Q: The target is a bacterial ArsR family transcriptional regulator: MLNPNNKTHVIRSVMKAIYNLSDEENYSVYDAEDIASYLGLKQKIVDETIAILWDAGFLVECMTREDDGAATYCLTDRAIDLVEMG
The starting binder is an antibody Fv: VH: QVQLQESGPGLVKPSETLSLTCTVSGYSDFDYGLPGWIRQPPGKGLEWIGSITSSGLAFYNPSLKTRVTISVDTSKNQFSLKLSSVTAADTAVYYCARHREVLLFSGDDDVDSFFIWGQGTMVTVSS VL: QSALTQPPSASGSPGQSVTISCTGTSSDVGLIHDASWYQQHPGKAPKLMIYENTERPSGVPDRFSGSKSGNTASLTVSGLQAEDEADYYCSSVRRGGQYVFGGGTKLTVL

The predicted pose of the binder on its target:
Amino acid sequence: MLNPNNKTHVIRSVMKAIYNLSDEENYSVYDAEDIASYLGLKQKIVDETIAILWDAGFLVECMTREDDGAATYCLTDRAIDLVEMG
Amino acid sequence: QVQLQESGPGLVKPSETLSLTCTVSGYSDFDYGLPGWIRQPPGKGLEWIGSITSSGLAFYNPSLKTRVTISVDTSKNQFSLKLSSVTAADTAVYYCARHREVLLFSGDDDVDSFFIWGQGTMVTVSS
Amino acid sequence: QSALTQPPSASGSPGQSVTISCTGTSSDVGLIHDASWYQQHPGKAPKLMIYENTERPSGVPDRFSGSKSGNTASLTVSGLQAEDEADYYCSSVRRGGQYVFGGGTKLTVL
């Protein structure tokens, strides 16, 4: 179980991963399962963190993949500004 | 302590496939991180080849993408590199490495285990 | 050619400080939030010296420090010692999941 200090680090890490997995046009083919695999984190932790970022207005859905119907995630412009400024 | 060890032939003929394996010891599956391969031609700089997740999602250097395949076998704690159609330009020291973006449970001791390189193996492409 | 530009060489005398720069050559690389620095002695694997712009792994002396401002990360080695003579590489992650290295800097201790 994550303690509260690690929750902030997990949120930062998921946000950075979404940024890094997107391309230069802020587009991504990677879903929540791909993000979890990229980070080496349990799926449930990533799903909960995506919900937090979504509710905070930091995410948009980039696309719905045709082969499996999975949503992919990109950062909003506000979130990109935060990641890029530090 | 996590350790990475490269294995494979040190000499490969032009046009053939370079094949290397990295064996990871000393950690559990949740410490796997983002394994990958980096190479360094003699007297030159470091070049990232590609990385792979434990689920098999791979990322490749665009300049090598058409010739490279990285795969993972989590049951053996191994990941591998295949580079096809090699030329003399592929002569280099090849490193396996593990890189992780997240320091979830960091204390001073935990940080070092997430940024580990193998010792490297020289692969010469020569006829 | 590298997406991260480093000077090819740097030098200093024992006890002095040297700063090595690493600059992104495009906005997507230079705006990537975390820079890492590696030290490589001849014939050895690279060793992580700095991660997340400023953090030192356990066992790295505090005379190695990192910083980042805008598109430029910097490694400063203070109190130079003979064993600091090595090649130094910066690295970062660019969008698309690509890992990038700078071209390397040969540090000479005079």
How does it sit?

A: Every structure and binding effect here is computed, not measured. Numbering runs sequentially along each chain. Heavy-chain L34, L57 and F59 cover a patch formed by target L21, Y30, D34 and Y38, while heavy-chain T53 and S55 hydrogen-bond to target S37. Light-chain R95, G96 and G97 lie along target Y19 to N26, and light-chain D34 pairs with target K16.

Q: What does light-chain H to N at position 33 do to affinity?

A: Raises it, by prediction. The histidine rests against target V83, whereas the smaller asparagine hydrogen-bonds to target N20, an amide pairing that may explain the gain. The binder also shifts, bringing light-chain S26 and S27 against target E84 and Y19 but breaking the K16 salt bridge. This variant becomes the parent sequence.

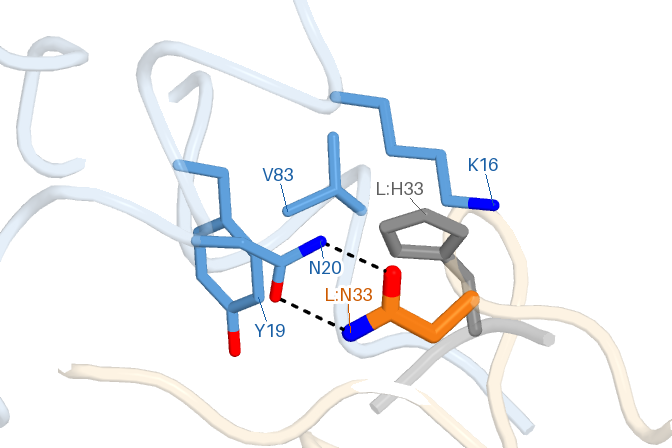
Light-chain H to N at position 33 near target K16, Y19, N20 and V83, with the old side chain gray, the new one orange and the target blue. Dashes in these pictures mark polar contacts in a single prediction; some don't hold up in repeat predictions, and the text doesn't count them.

Q: How do heavy-chain E to S at position 101, light-chain D to W at 34 and light-chain R to N at 95 alter the interaction?

A: It is predicted to be greatly diminished. Light-chain R95 hydrogen-bonds to target S22, N26 and the backbone of Y19 and D23, a network asparagine seems too short to span. The tryptophan gains packing around target K16 and Y19 but forfeits the parent's salt bridge to target R12, and the serine only grazes target L39. Any of these could contribute.

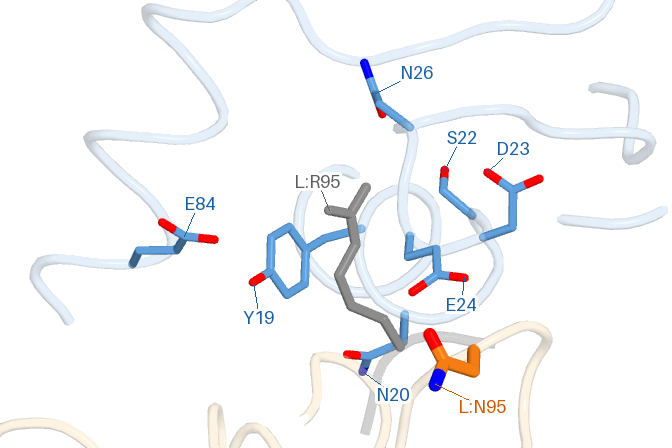
Light-chain R to N at position 95, with target Y19, S22, D23 and N26.

Q: Heavy-chain E to Q at position 101, light-chain E to D at 52 and light-chain G to D at 96: gain, loss or wash?

A: A predicted loss. Light-chain D52 gains a salt bridge to target K16, but the glutamine lets go of target L39. Light-chain D96 keeps glycine's backbone bonds while pressing against target D23, where two acids may repel.

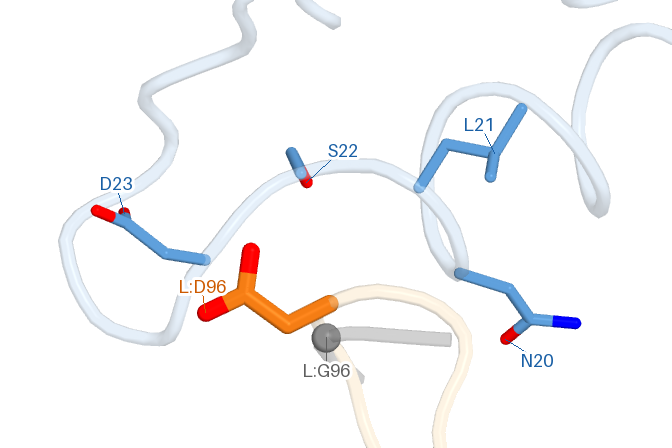
Light-chain G to D at position 96, with target N20, S22 and D23.

Q: What does heavy-chain T to I at position 53 do to affinity?

A: Lowers it, in the model. Isoleucine contacts target D34, S37 and Y38 but lacks the hydroxyl that bonds to S37. As the binder shifts, heavy-chain S54 takes over from S55 in bonding to that serine, apparently without making up the difference.

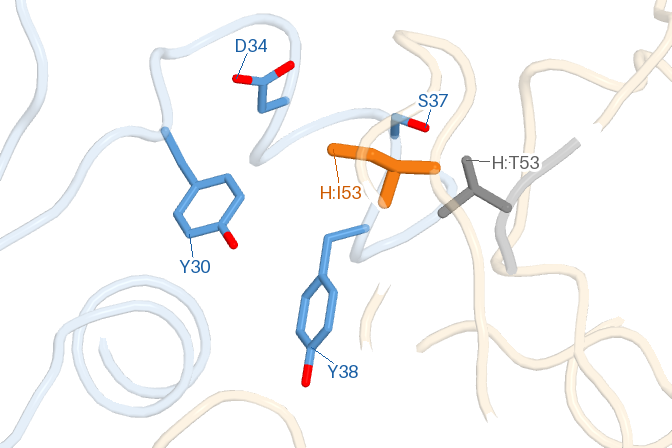
Heavy-chain T to I at position 53, with target D34, S37 and Y38.

Q: How do light-chain I to L at position 32 and R to W at 95 alter the interaction?

A: It is modelled as weaker. The isoleucine nestles among target R12, K16, Y19 and V83, while leucine, branched differently, makes no lasting contact. Tryptophan lies against target D23 and E24 without arginine's hydrogen bonds. Either loss could matter.

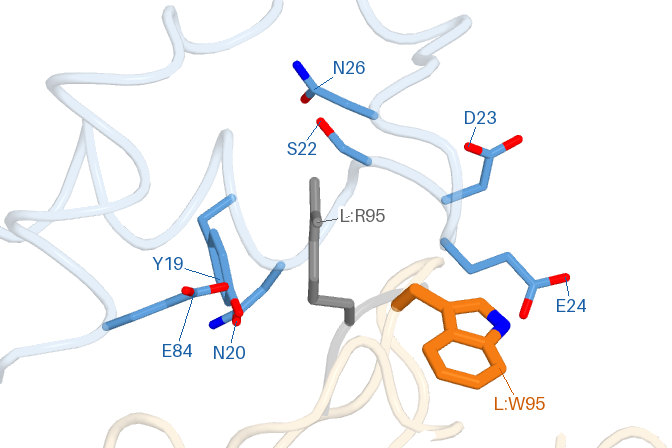
Light-chain R to W at position 95, with target Y19, D23, E24 and N26.

Q: Heavy-chain F to L at position 105 and D to G at 112: gain, loss or wash?

A: A computed loss. Leucine gives up the ring's contact with target M1 and L2. Position 112 holds no stable contact either way, though glycine could loosen the loop.

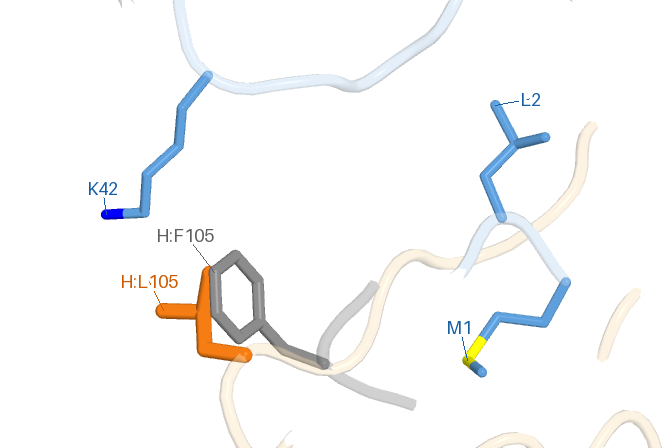
Heavy-chain F to L at position 105, with target M1 and L2.

Q: What do heavy-chain V to L at position 102 and F to Q at 105 do to affinity?

A: Nothing meaningful; predicted affinity holds steady. The longer leucine trades target H9 for V10, S13 and L41, while glutamine leaves target M1 and L2. The effects may cancel, and the parent sequence stays.

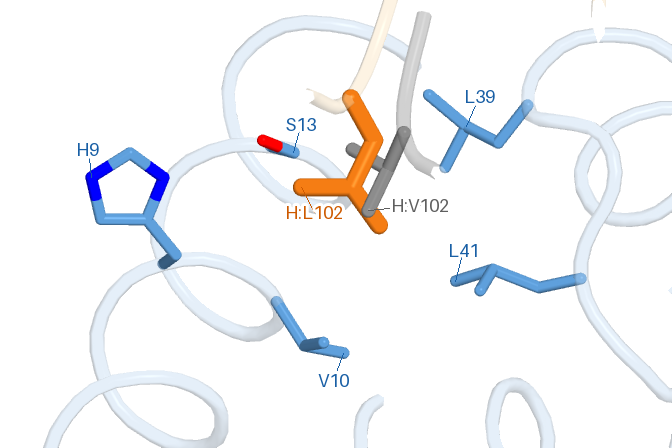
Heavy-chain V to L at position 102, with target H9, V10, S13 and L41.

Q: How do heavy-chain E to M at position 101 and L to V at 104 alter the interaction?

A: They leave it essentially unaltered, by prediction. Methionine adds target Y38 to the L39 contact, and valine settles against target L2 and N6. However, heavy-chain F59 loses target Y30 and heavy-chain F105 loses M1 and L2. Neither mutation is kept.

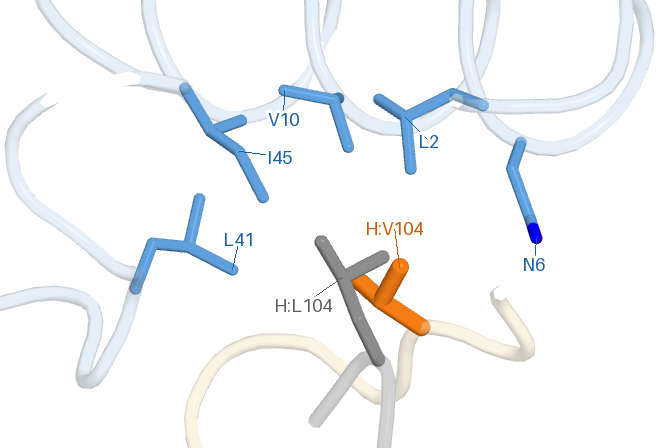
Heavy-chain L to V at position 104, with target L2 and N6.

Q: Light-chain L to F at position 31 and R to Y at 95: gain, loss or wash?

A: A large predicted loss. The leucine's backbone bonds to target R12, V83 and M85, whereas phenylalanine only leans on target E84. Tyrosine offers one bond to target E24 in place of arginine's network, so both light-chain loops give up hydrogen bonds.

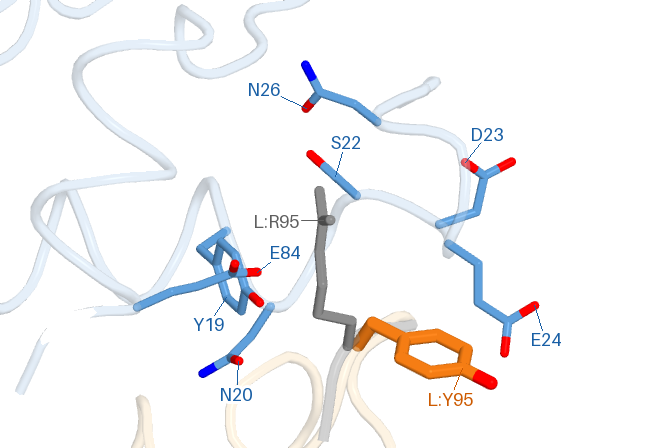
Light-chain R to Y at position 95, with target Y19, D23, E24 and N26.

Q: What do heavy-chain T to Q at position 53, light-chain I to Q at 32 and light-chain E to S at 52 do to affinity?

A: Lower it sharply, by prediction. In the parent, the threonine bonds to target S37, the isoleucine sits by target Y19 and V83, and the glutamate skims target H9. The variant cannot be placed reliably, so there are no new contacts to explain the result.

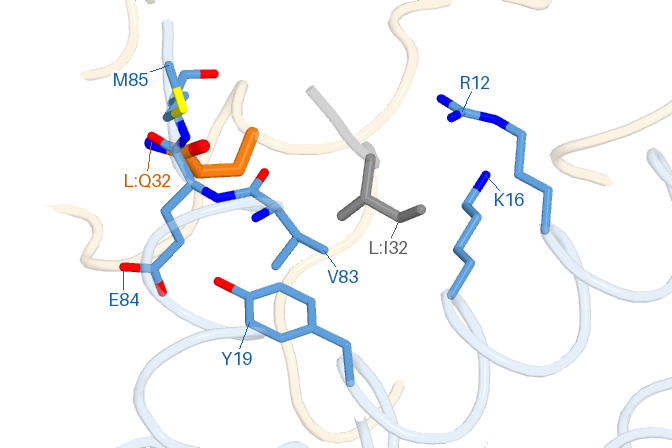
Light-chain I to Q at position 32, laid onto the parent's pose, with target R12, K16, Y19 and V83.

Q: How do light-chain S to V at position 27, N to F at 33 and D to P at 34 alter the interaction?

A: It is expected to weaken. Position 27 moves from target Y19 to E84. Phenylalanine touches target N20 without asparagine's hydrogen bond, and proline drops the salt bridge to target R12. Losing these polar links is a plausible cause.

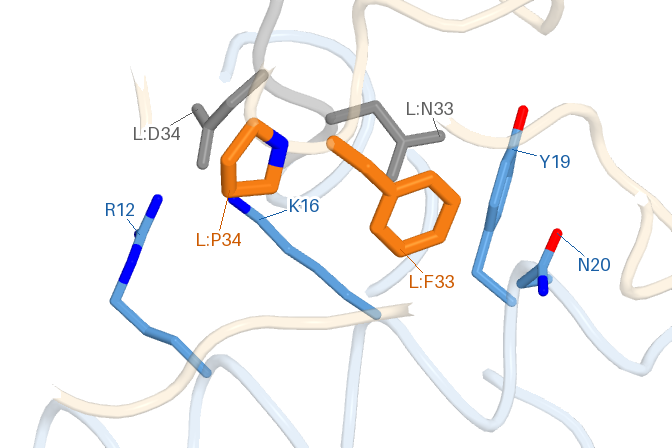
Light-chain N to F at position 33 and D to P at 34, with target R12, K16 and N20.

Q: Heavy-chain F to K at position 105, light-chain E to S at 52 and light-chain R to S at 95: gain, loss or wash?

A: A modelled loss. Lysine leaves target M1 and L2, and position 52 loses its faint touch on target H9. Serine at 95 merely brushes target N20, probably too short to replace arginine's bonds.

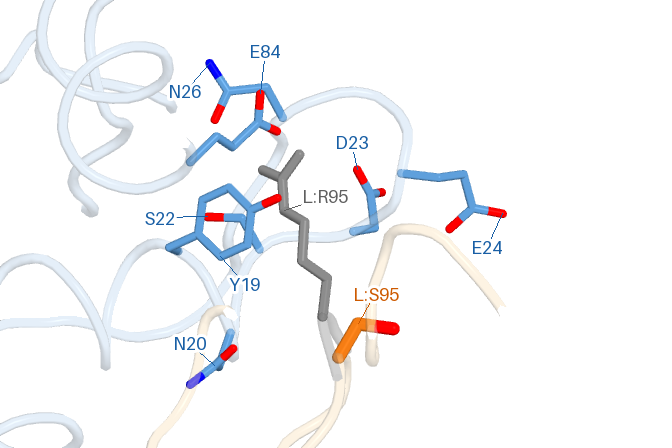
Light-chain R to S at position 95, with target Y19, N20, S22 and N26.

Q: What do heavy-chain L to F at position 34 and light-chain G to P at 97 do to affinity?

A: Raise it, by prediction. Phenylalanine keeps leucine's contact with target Y38, and proline swaps glycine's backbone bond to target N20 for packing on that same tyrosine. With the binder shifted, heavy-chain V111 also meets Y38, light-chain Y99 hydrogen-bonds to it, and the salt bridge to target K16 returns. Enclosing the tyrosine probably helps, though neither mutation can be credited alone. Both enter the parent sequence.

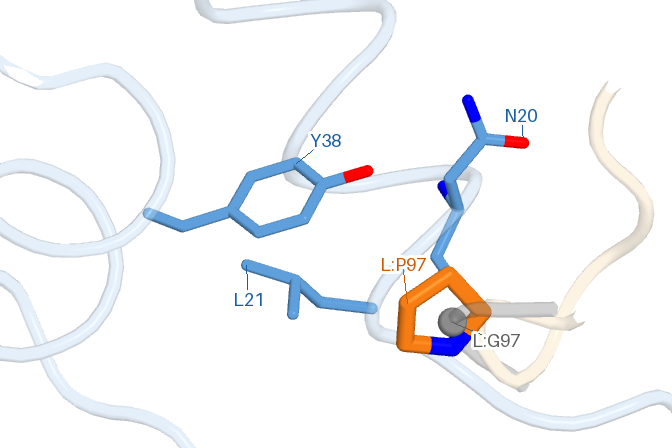
Light-chain G to P at position 97, with target N20, L21 and Y38.

Q: How does light-chain R to L at position 95 alter the interaction?

A: It is predicted to diminish. Leucine contacts target Y19 and N20 but makes none of arginine's hydrogen bonds, and light-chain G96 loses its bond to target S22. As a lone mutation, it suggests this acidic target loop prefers a long, positive hydrogen-bond donor.

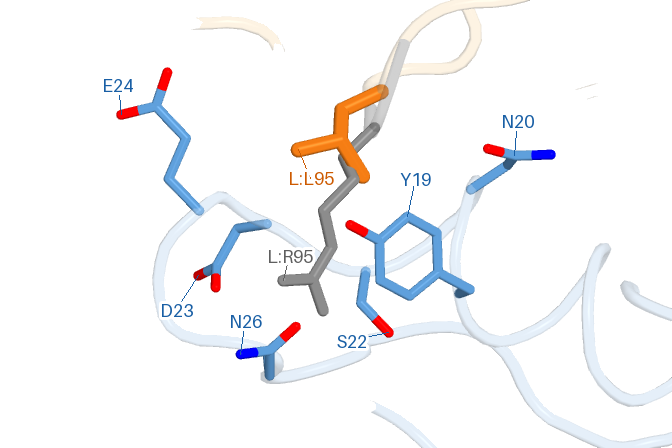
Light-chain R to L at position 95, with target Y19, N20, S22 and D23.

Q: Heavy-chain L to R at position 57 and H to E at 99: gain, loss or wash?

A: A large computed loss. Arginine keeps leucine's contact with target Y30 and forms a salt bridge to target D34, but approaches the like-charged target R65. Position 99 has no stable contact before or after, so it could act indirectly. The binder shifts, and heavy-chain V111 leaves target Y38.

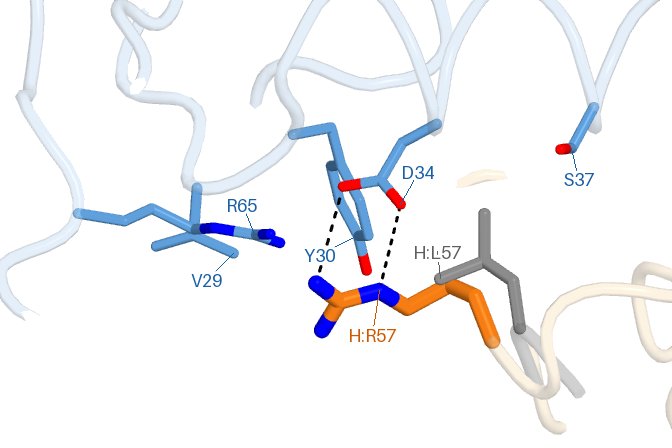
Heavy-chain L to R at position 57, with target Y30, D34 and R65.

Q: What do heavy-chain F to D at position 105, heavy-chain G to D at 107 and light-chain G to R at 30 do to affinity?

A: Raise it, in the model. Position 105 loses a backbone bond to target N6, position 107 loses glancing contacts with target L2, H9 and V10, and the arginine only grazes target E84. These contacts do not explain the gain. All three mutations are carried forward.

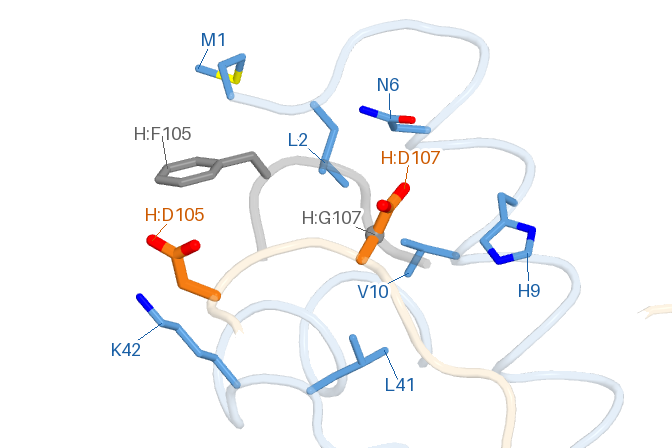
Heavy-chain F to D at position 105 and G to D at 107, with target L2, N6, H9 and V10.

Q: Which design comes out best?

A: That last variant, predicted to bind far better than the start, with a confidently modelled interface: VH: QVQLQESGPGLVKPSETLSLTCTVSGYSDFDYGFPGWIRQPPGKGLEWIGSITSSGLAFYNPSLKTRVTISVDTSKNQFSLKLSSVTAADTAVYYCARHREVLLDSDDDDVDSFFIWGQGTMVTVSS VL: QSALTQPPSASGSPGQSVTISCTGTSSDVRLINDASWYQQHPGKAPKLMIYENTERPSGVPDRFSGSKSGNTASLTVSGLQAEDEADYYCSSVRRGPQYVFGGGTKLTVL

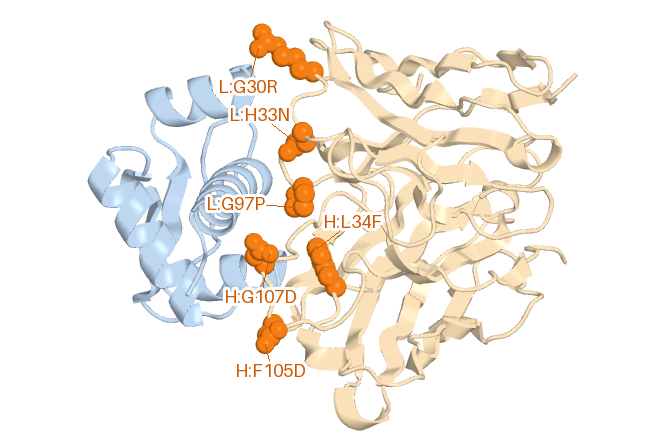
The final complex, target pale blue and binder pale orange, with side chains that differ from the start as orange spheres.

Q: What does this target want from a binder?

A: The predictions favor surrounding target Y38 with rings and nonpolar side chains: heavy-chain F34, F59 and V111 and light-chain P97, plus a hydrogen bond from light-chain Y99. They favor arginine at light-chain 95 for target Y19 to N26, with G96 bonding backbone to backbone, a small hydroxyl at heavy-chain 53 for target S37, and asparagine over histidine at light-chain 33.

Heavy-chain L57 covers target Y30, and heavy-chain D112 and light-chain D34 pair with target K16, although that light-chain salt bridge also appears in weaker variants. Packing against the target's N-terminus seems dispensable.

The predictions argue against replacing light-chain R95 or heavy-chain T53. Less certainly, since those mutations come in groups, they discourage changing light-chain L31 and I32 or placing like charges beside target D23 and R65.